# Mutations in a minibinder against UPF0102 protein B5F75_00305

A phenylalanine followed by two prolines sits in a loop near the C-terminus of the target, UPF0102 protein B5F75_00305 from Elusimicrobiota. This loop, a helix, a strand and the loop joining those two form the site for a 94-residue minibinder.

Target sequence: MNTTWKGKAGEDRAARFLEQAGWRILERNFSARGGEIDLIAADGKTLVFAEVKTRSYQAFGGPLAAVTPAKQKRIAQTALHYLQERGLKFDSIRFDVLCVLPDRIEHIPNAFFPPRTTL

Starting binder sequence: SNEEDDDILFLQLVMKMQKAKREGNSSEMNKAMQAALKKFGDEKALADYLKKQAKKYSALNVDVELEDGKVAVYEGGAKYYKEDGKYKFRLLNQ

A model of the two together, with the target as the first chain:
């Protein structure tokens, strides 16, 4: 089985889900030094960095929002690179998870914050 | 690196400000701002750090001022400011 194909299909479904909600898709699979963001979208003046998780019901045993701290840090760093490269202004940002299930998509807004700094 | 840590810290502070505004609760934002104040030493140094990061990440539309010797941050239609030793926020169009 080709898990890359299933991942791309899940990302396509997630993108359409957001577009149907009126969001504007800005980027797909944005990559920068050591990190990747599945979807970057605008919900009005809110910039959203979204992780897409494709799951079957049998594999769905933990919190929908679970993104490891290491991955949260990589996503946050990649988001900072995106912010420097684009000239658009936004009133807020957040990190979401879209969990793609066989029969629906579950959208988890504000799924995580950037991990602790060295404070 | 120090630059990377400074960038992540700024993102955390902005997002905690957004959370305080969204939830009507400045407790987490205040704790984060107090920790940043301790890290940078005083209000002027904290303001200088925040101004630098706001310019670097202009897409976030954050303005920073030093008002009466204290940091004031303008973000998303709100003002974040220090009153009676604690950081609070208020909506500007109310």
């Amino acid at each position: 089985m080709n898990t890359t194909w299933k991942g791309k299909a899940g990302e396509d479904r997630a993108a359409r889900f957001l577009e149907q909600a009126g969001w504007r898709i800005l980027e797909r699979n944005f990559s920068a030094r050591g990190g990747e963001i599945d979807l970057i979208a605008a919900d009005g003046k809110t910039l959203v960095f979204a992780e897409v998780k494709t799951r079957s019901y049998q594999a769905f045993g933990g919190p929908l929002a679970a993104v490891t701290p290491a991955k949260q840090k990589r996503i946050a760093q990649t988001a900072l690179h995106y912010l420097q490269e684009r000239g658009l202004k936004f009133d807020s940002i957040r990190f979401d998870v879209l969990c793609v299930l066989p029969d629906r998509i579950e959208h988890i807004p504000n799924a995580f914050f950037p991990p602790r700094t060295t404070l | 690196s120090n630059e990377e840590d400074d960038d992540i810290l700024f993102l955390q502070l902005v997002m905690k400000m957004q959370k305080a505004k969204r939830e009507g609760n400045s407790s987490e934002m205040n704790k984060a701002m107090q920790a940043a104040l301790k890290k940078f030493g005083d209000e002027k140094a904290l303001a200088d750090y925040l101004k630098k990061q706001a310019k670097k990440y202009s897409a976030l539309n954050v303005d920073v001022e030093l008002e009466d010797g204290k940091v004031a941050v303008y973000e998303g239609g709100a003002k974040y400011y220090k009153e009676d030793g604690k950081y609070k926020f208020r909506l500007l169009n109310q």

All structures and binding changes here are computational predictions, not observations. Each variant mutates the incumbent, the best binder so far, and is compared with it.

1. What does Ala59Trp/Gly76His do to the starting binder? It is predicted to be very damaging. In the binder's loops, Ala59 makes a backbone hydrogen bond with target Phe90; Trp59 loses it and replaces binder Leu60 against target Leu83. His76 adds a contact with target Asp91. The bulky indole may disturb its loop, but neither mutation is tested alone.

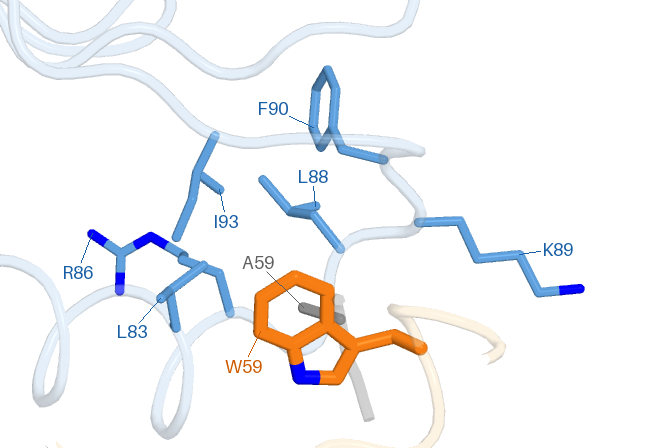
Ala59Trp near target Leu83 and Phe90, with the old side chain gray, the new one orange and target residues blue. The close-ups each come from a single predicted structure, whose polar contacts are dashed; some don't hold up in repeat predictions, and the text doesn't count them.

2. How does Met15Ala, in the binder's first helix, fare? The variant is predicted to bind far more weakly. Methionine spans target Ile93, Phe95, Phe113 and Pro114, whereas alanine reaches only Phe113. A methyl group is probably too short to cover this hydrophobic patch between strand and loop.

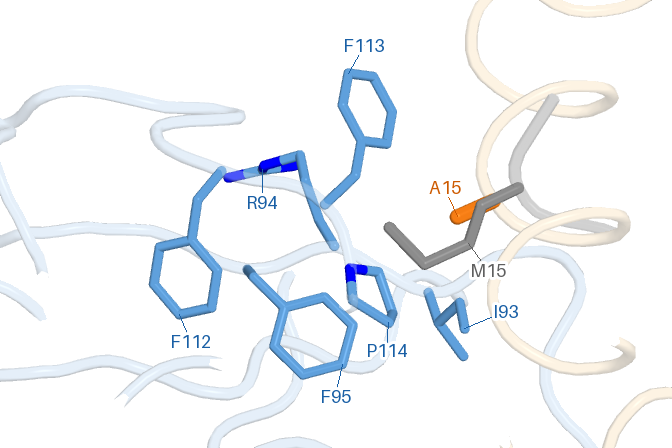
Met15Ala with target Ile93, Phe95, Phe113 and Pro114.

3. What follows from Leu11Ser, one helical turn earlier? The predicted effect is strongly negative. Leucine lies against target Leu80, Ile93, Phe95 and Pro114, nonpolar surroundings that presumably suit a small hydroxyl side chain poorly. The variant cannot be placed reliably on the target, so its contacts are unknown.

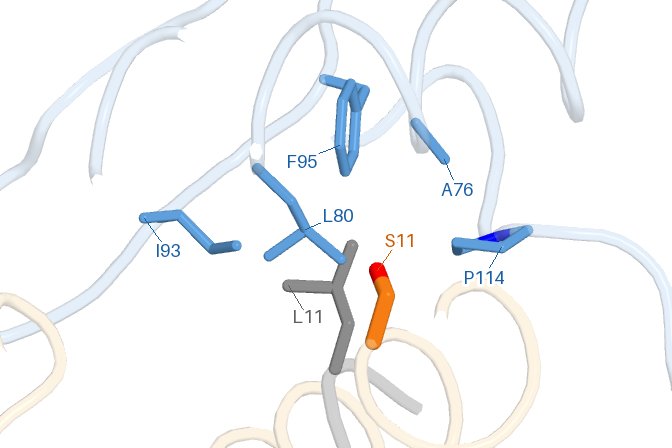
Leu11Ser with target Leu80, Ile93, Phe95 and Pro114.

4. Does Arg22Lys change the prediction? The variant is about level by the score and is not kept. Both positively charged side chains only graze target Asn110 from the first helix, suggesting a peripheral position.

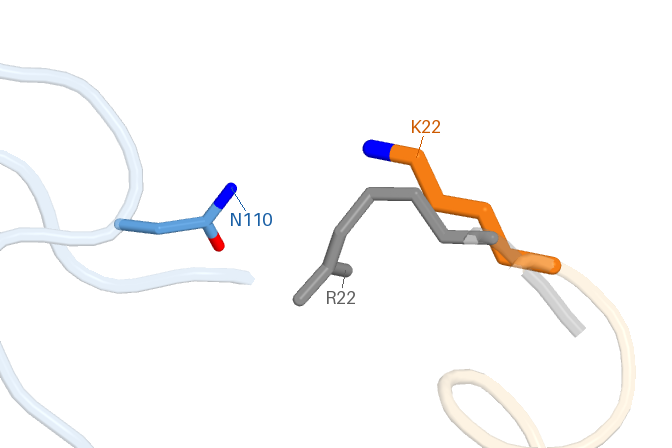
Arg22Lys beside target Asn110.

5. What about Lys39Ala, in the second helix? It is predicted to be tolerated, and the starting design remains the incumbent. Lysine rests on target Leu119 while alanine has no lasting contact, so that interaction appears dispensable.

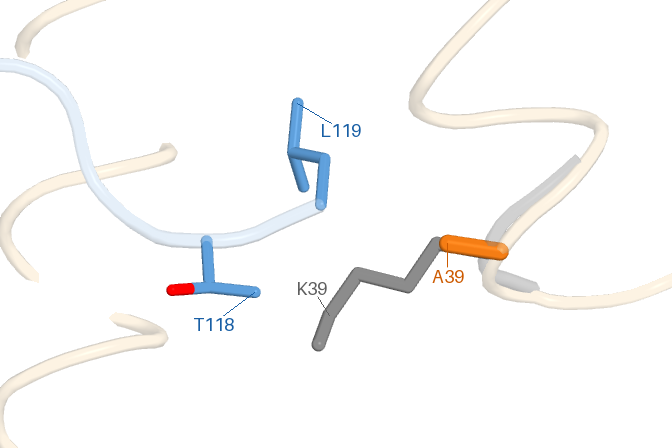
Lys39Ala near target Thr118 and Leu119.

6. How does Ile8Leu, in the first helix, compare? It is predicted to bind more tightly and becomes the incumbent. Leucine retains the contacts with target Ala76, Gln77, Leu80 and Thr117 and adds Lys73. Binder Asp5 also gains target Thr117, while binder Leu9 leaves target Leu119. Branching farther from the backbone may improve the fit against the target helix.

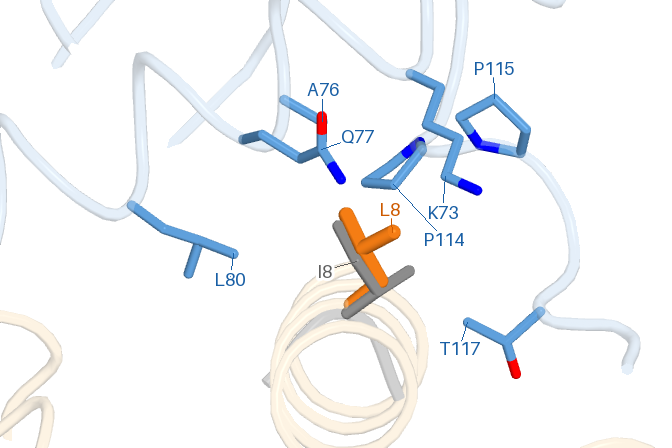
Ile8Leu with target Lys73, Ala76, Gln77 and Leu80.

7. What is the effect of Leu9Val/Ala59Tyr? This is a far poorer predicted binder. Leu9, in the first helix, only brushes target Thr117, whereas Val9 meets Thr118 and Leu119. Tyr59 lies against target Leu83, Gln84 and Gly87 but lacks alanine's backbone bond to Phe90. A large ring at position 59 is again suspect, although valine could share the blame.

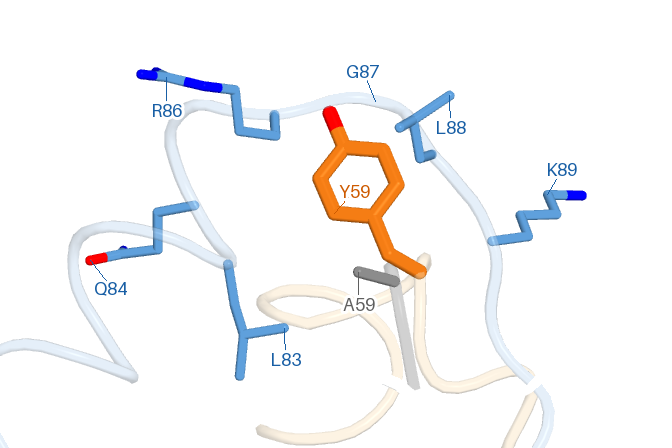
Ala59Tyr with target Leu83, Gln84 and Gly87.

8. Where does Leu8His stand? It is inferior by the score, so Leu8 stays. Histidine still touches target Ala76, Gln77, Leu80 and Thr117 but loses Lys73, and binder Leu11 parts from target Phe95. The flat, polar ring probably fits here less well than an aliphatic side chain.

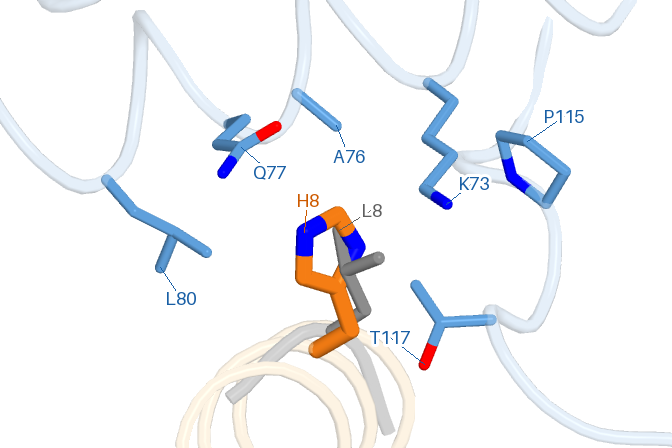
Leu8His with target Lys73, Ala76, Gln77 and Leu80.

9. What happens with Asp7Met, next door in the helix? The mutation is predicted to be severely damaging. Aspartate scarcely reaches target Leu80; methionine settles against it, while binder Leu8 loses that contact and binder Lys19 loses target Phe113. Methionine may compete with its neighbor for the same surface.

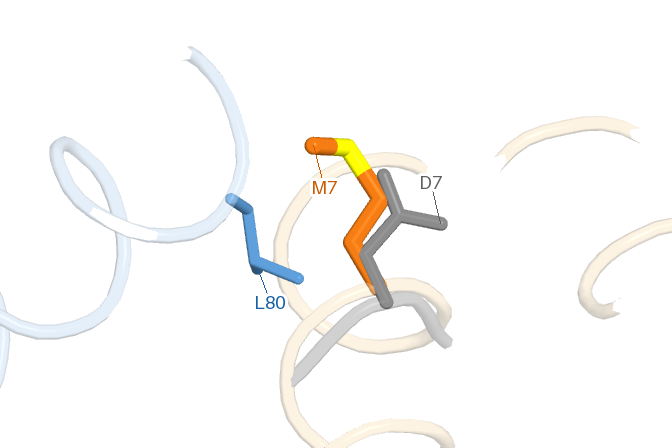
Asp7Met beside target Leu80.

10. How does the binder respond to Gln12Tyr, midway along the first helix? The predicted effect is positive, and Tyr12 is carried forward. Glutamine hydrogen-bonds to the backbone of target Pro114 and Pro115 and touches Pro114 and Arg116. Tyrosine keeps only Arg116 in this model, while binder Leu9 regains target Leu119. A broad ring may pack better along the arginine, though the contacts do not fully explain the gain.

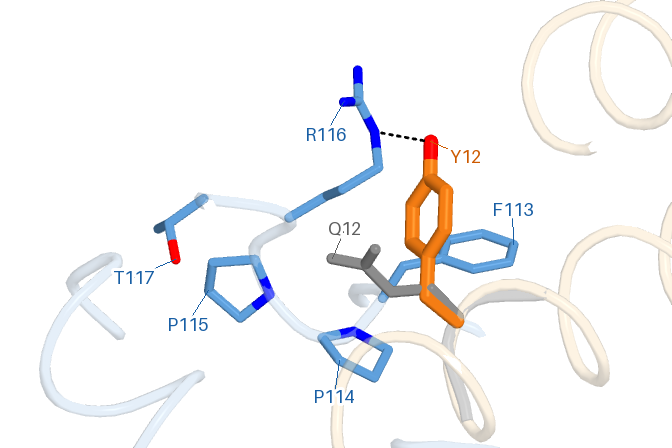
Gln12Tyr with target Pro114, Pro115 and Arg116.

11. What does Lys16Tyr do, one turn farther along? Predicted binding is essentially unchanged, and the incumbent stands. Either side chain rests on target Phe113, so the aromatic ring brings no evident benefit.

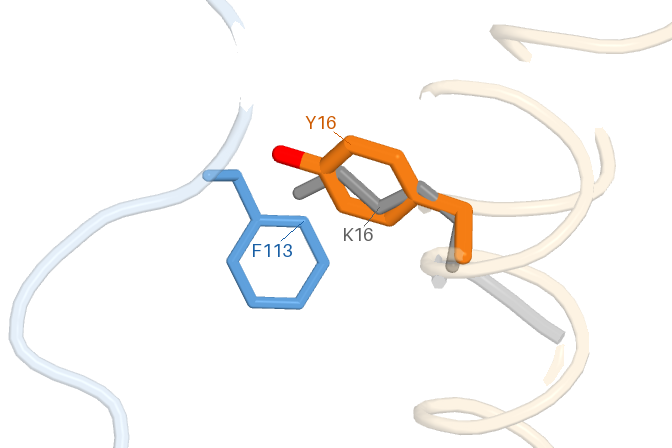
Lys16Tyr beside target Phe113.

12. How does Asp6Leu/Lys16Met fare? The pair is predicted to be advantageous, and both mutations enter the incumbent. Position 6 has no stable target contact before or after. Met16 touches target Phe113 as lysine does, and binder Leu8 gains target Pro115. Uncharged methionine may suit the phenyl ring, or leucine may stabilize the first helix; their contributions cannot be separated.

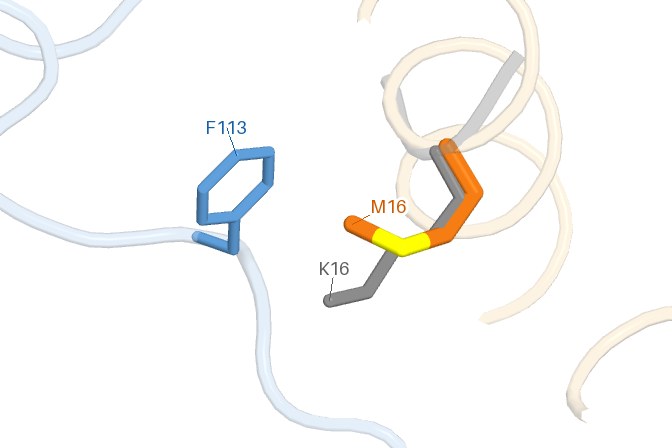
Lys16Met beside target Phe113.

13. What comes of Tyr12Leu? It is predicted to be tolerated, but is not adopted. In the current incumbent, tyrosine contacts target Phe113, Pro114 and Arg116 and hydrogen-bonds to the arginine. Leucine covers those residues plus Leu119 without that bond, and binder Glu28 gains a salt bridge to target Arg116. Nonpolar packing may thus matter more than the hydroxyl.

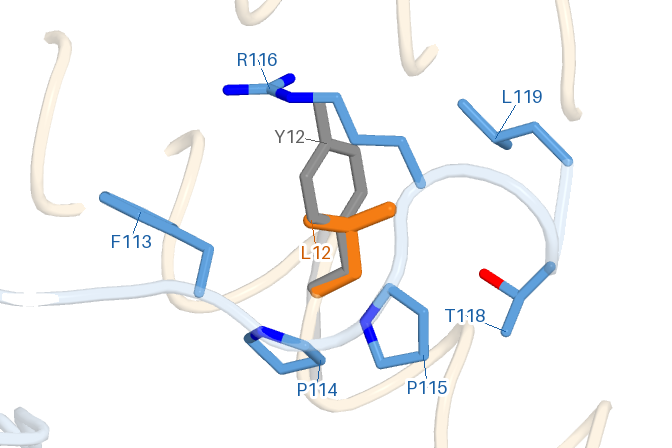
Tyr12Leu with target Phe113, Pro114, Arg116 and Leu119.

14. And Tyr12Asp? This variant is predicted to bind more weakly. Aspartate keeps target Arg116 but gives up Phe113 and Pro114. A negative charge near the arginine apparently cannot replace the lost hydrophobic surface.

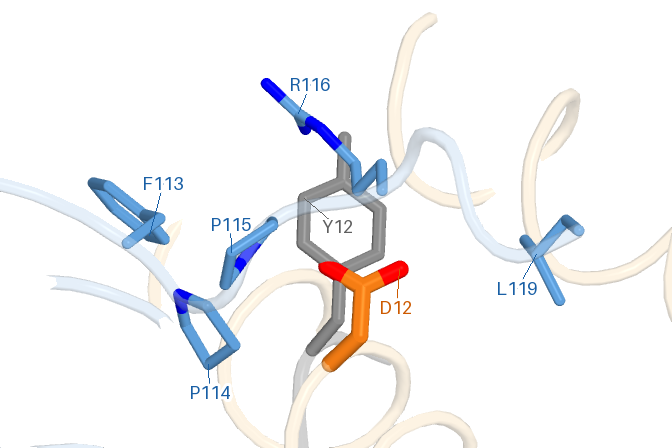
Tyr12Asp with target Phe113, Pro114 and Arg116.

15. How does Asp5Lys/Ala59Trp compare? It is far inferior by the score. Lys5, early in the first helix, still touches target Thr118 but forfeits aspartate's salt bridge to target Lys73. Trp59 retains the backbone bond to target Phe90 and spreads over Leu83, Gln84, Gly87, Leu88 and Lys89. Meanwhile, binder Lys56 loses target Gln84, and binder Leu60 loses target Leu83 and Ile93. Charge repulsion, loop crowding or both could be responsible.

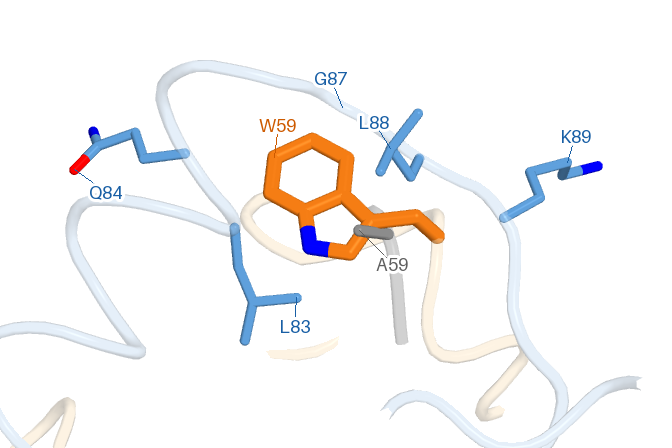
Ala59Trp with target Leu83, Gln84, Gly87, Leu88 and Lys89.

16. Does Ser1Thr make a difference? The predicted effect is neutral, and serine stays. Neither residue holds a target contact from the binder's N-terminus.

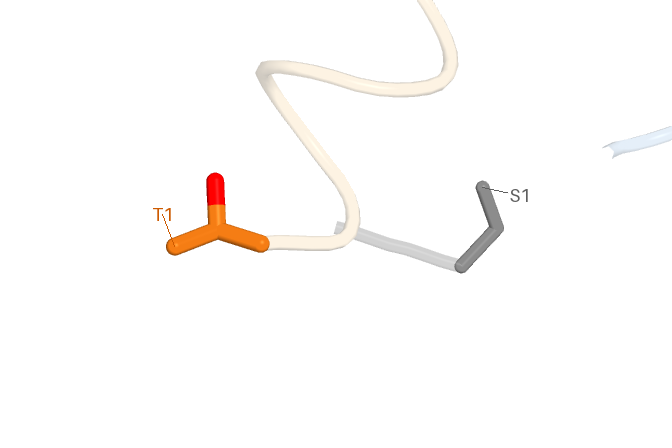
Ser1Thr, with the old binder overlaid on the new pose and no target residue near enough to draw.

17. What results from Leu8Val/Lys19Ser? It is a comparable predicted binder and does not displace the incumbent. Valine keeps target Ala76 and Pro115, loses Lys73, Gln77 and Leu80, and gains Pro114. Ser19 drops lysine's contact with target Phe113, and binder Ala59 loses its backbone bond. New contacts, from binder Leu11 to target Ala76 and binder Leu60 to target Phe90, may compensate, but the even outcome is not clearly explained.

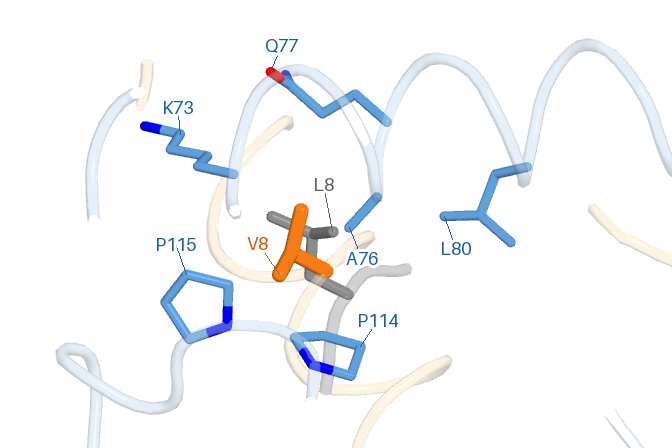
Leu8Val with target Ala76, Leu80, Pro114 and Pro115.

The best design overall is variant 12, which carries Asp6Leu/Ile8Leu/Gln12Tyr/Lys16Met. It is far superior to the start by the score, and its interface is modelled with confidence.

Final binder sequence: SNEEDLDLLFLYLVMMMQKAKREGNSSEMNKAMQAALKKFGDEKALADYLKKQAKKYSALNVDVELEDGKVAVYEGGAKYYKEDGKYKFRLLNQ

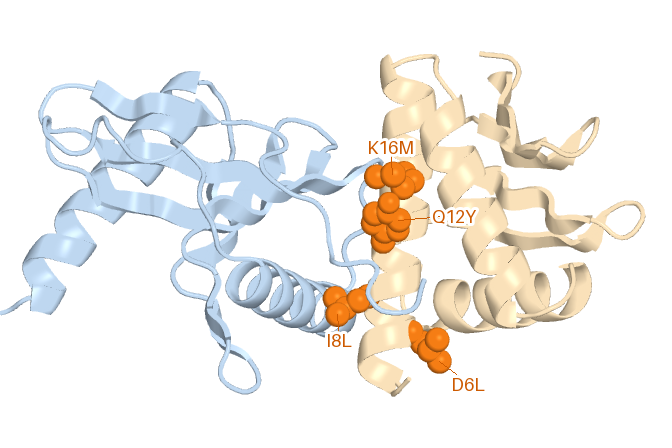
The final complex, with the target pale blue, the binder pale orange and side chains that differ from the start as orange spheres.

The predictions favor a binder helix that presents a hydrophobic face to target Leu80, Ile93, Phe95, Phe113 and Pro114. Binder Leu11 and Met15 appear to carry the interface, and both positions call for sizable nonpolar side chains. Position 8 favors an aliphatic residue, with leucine ahead of isoleucine, and position 12 favors tyrosine or leucine. Leu6 and Met16 are supported only as a pair, while positions 1, 22 and 39 accept the mutations tried.

The predictions argue against serine at binder position 11, alanine at 15, histidine at 8, aspartate at 12 and methionine at 7. They also favor keeping Asp5 opposite target Lys73 and a small residue rather than a large aromatic at position 59, though that evidence comes only from paired mutations.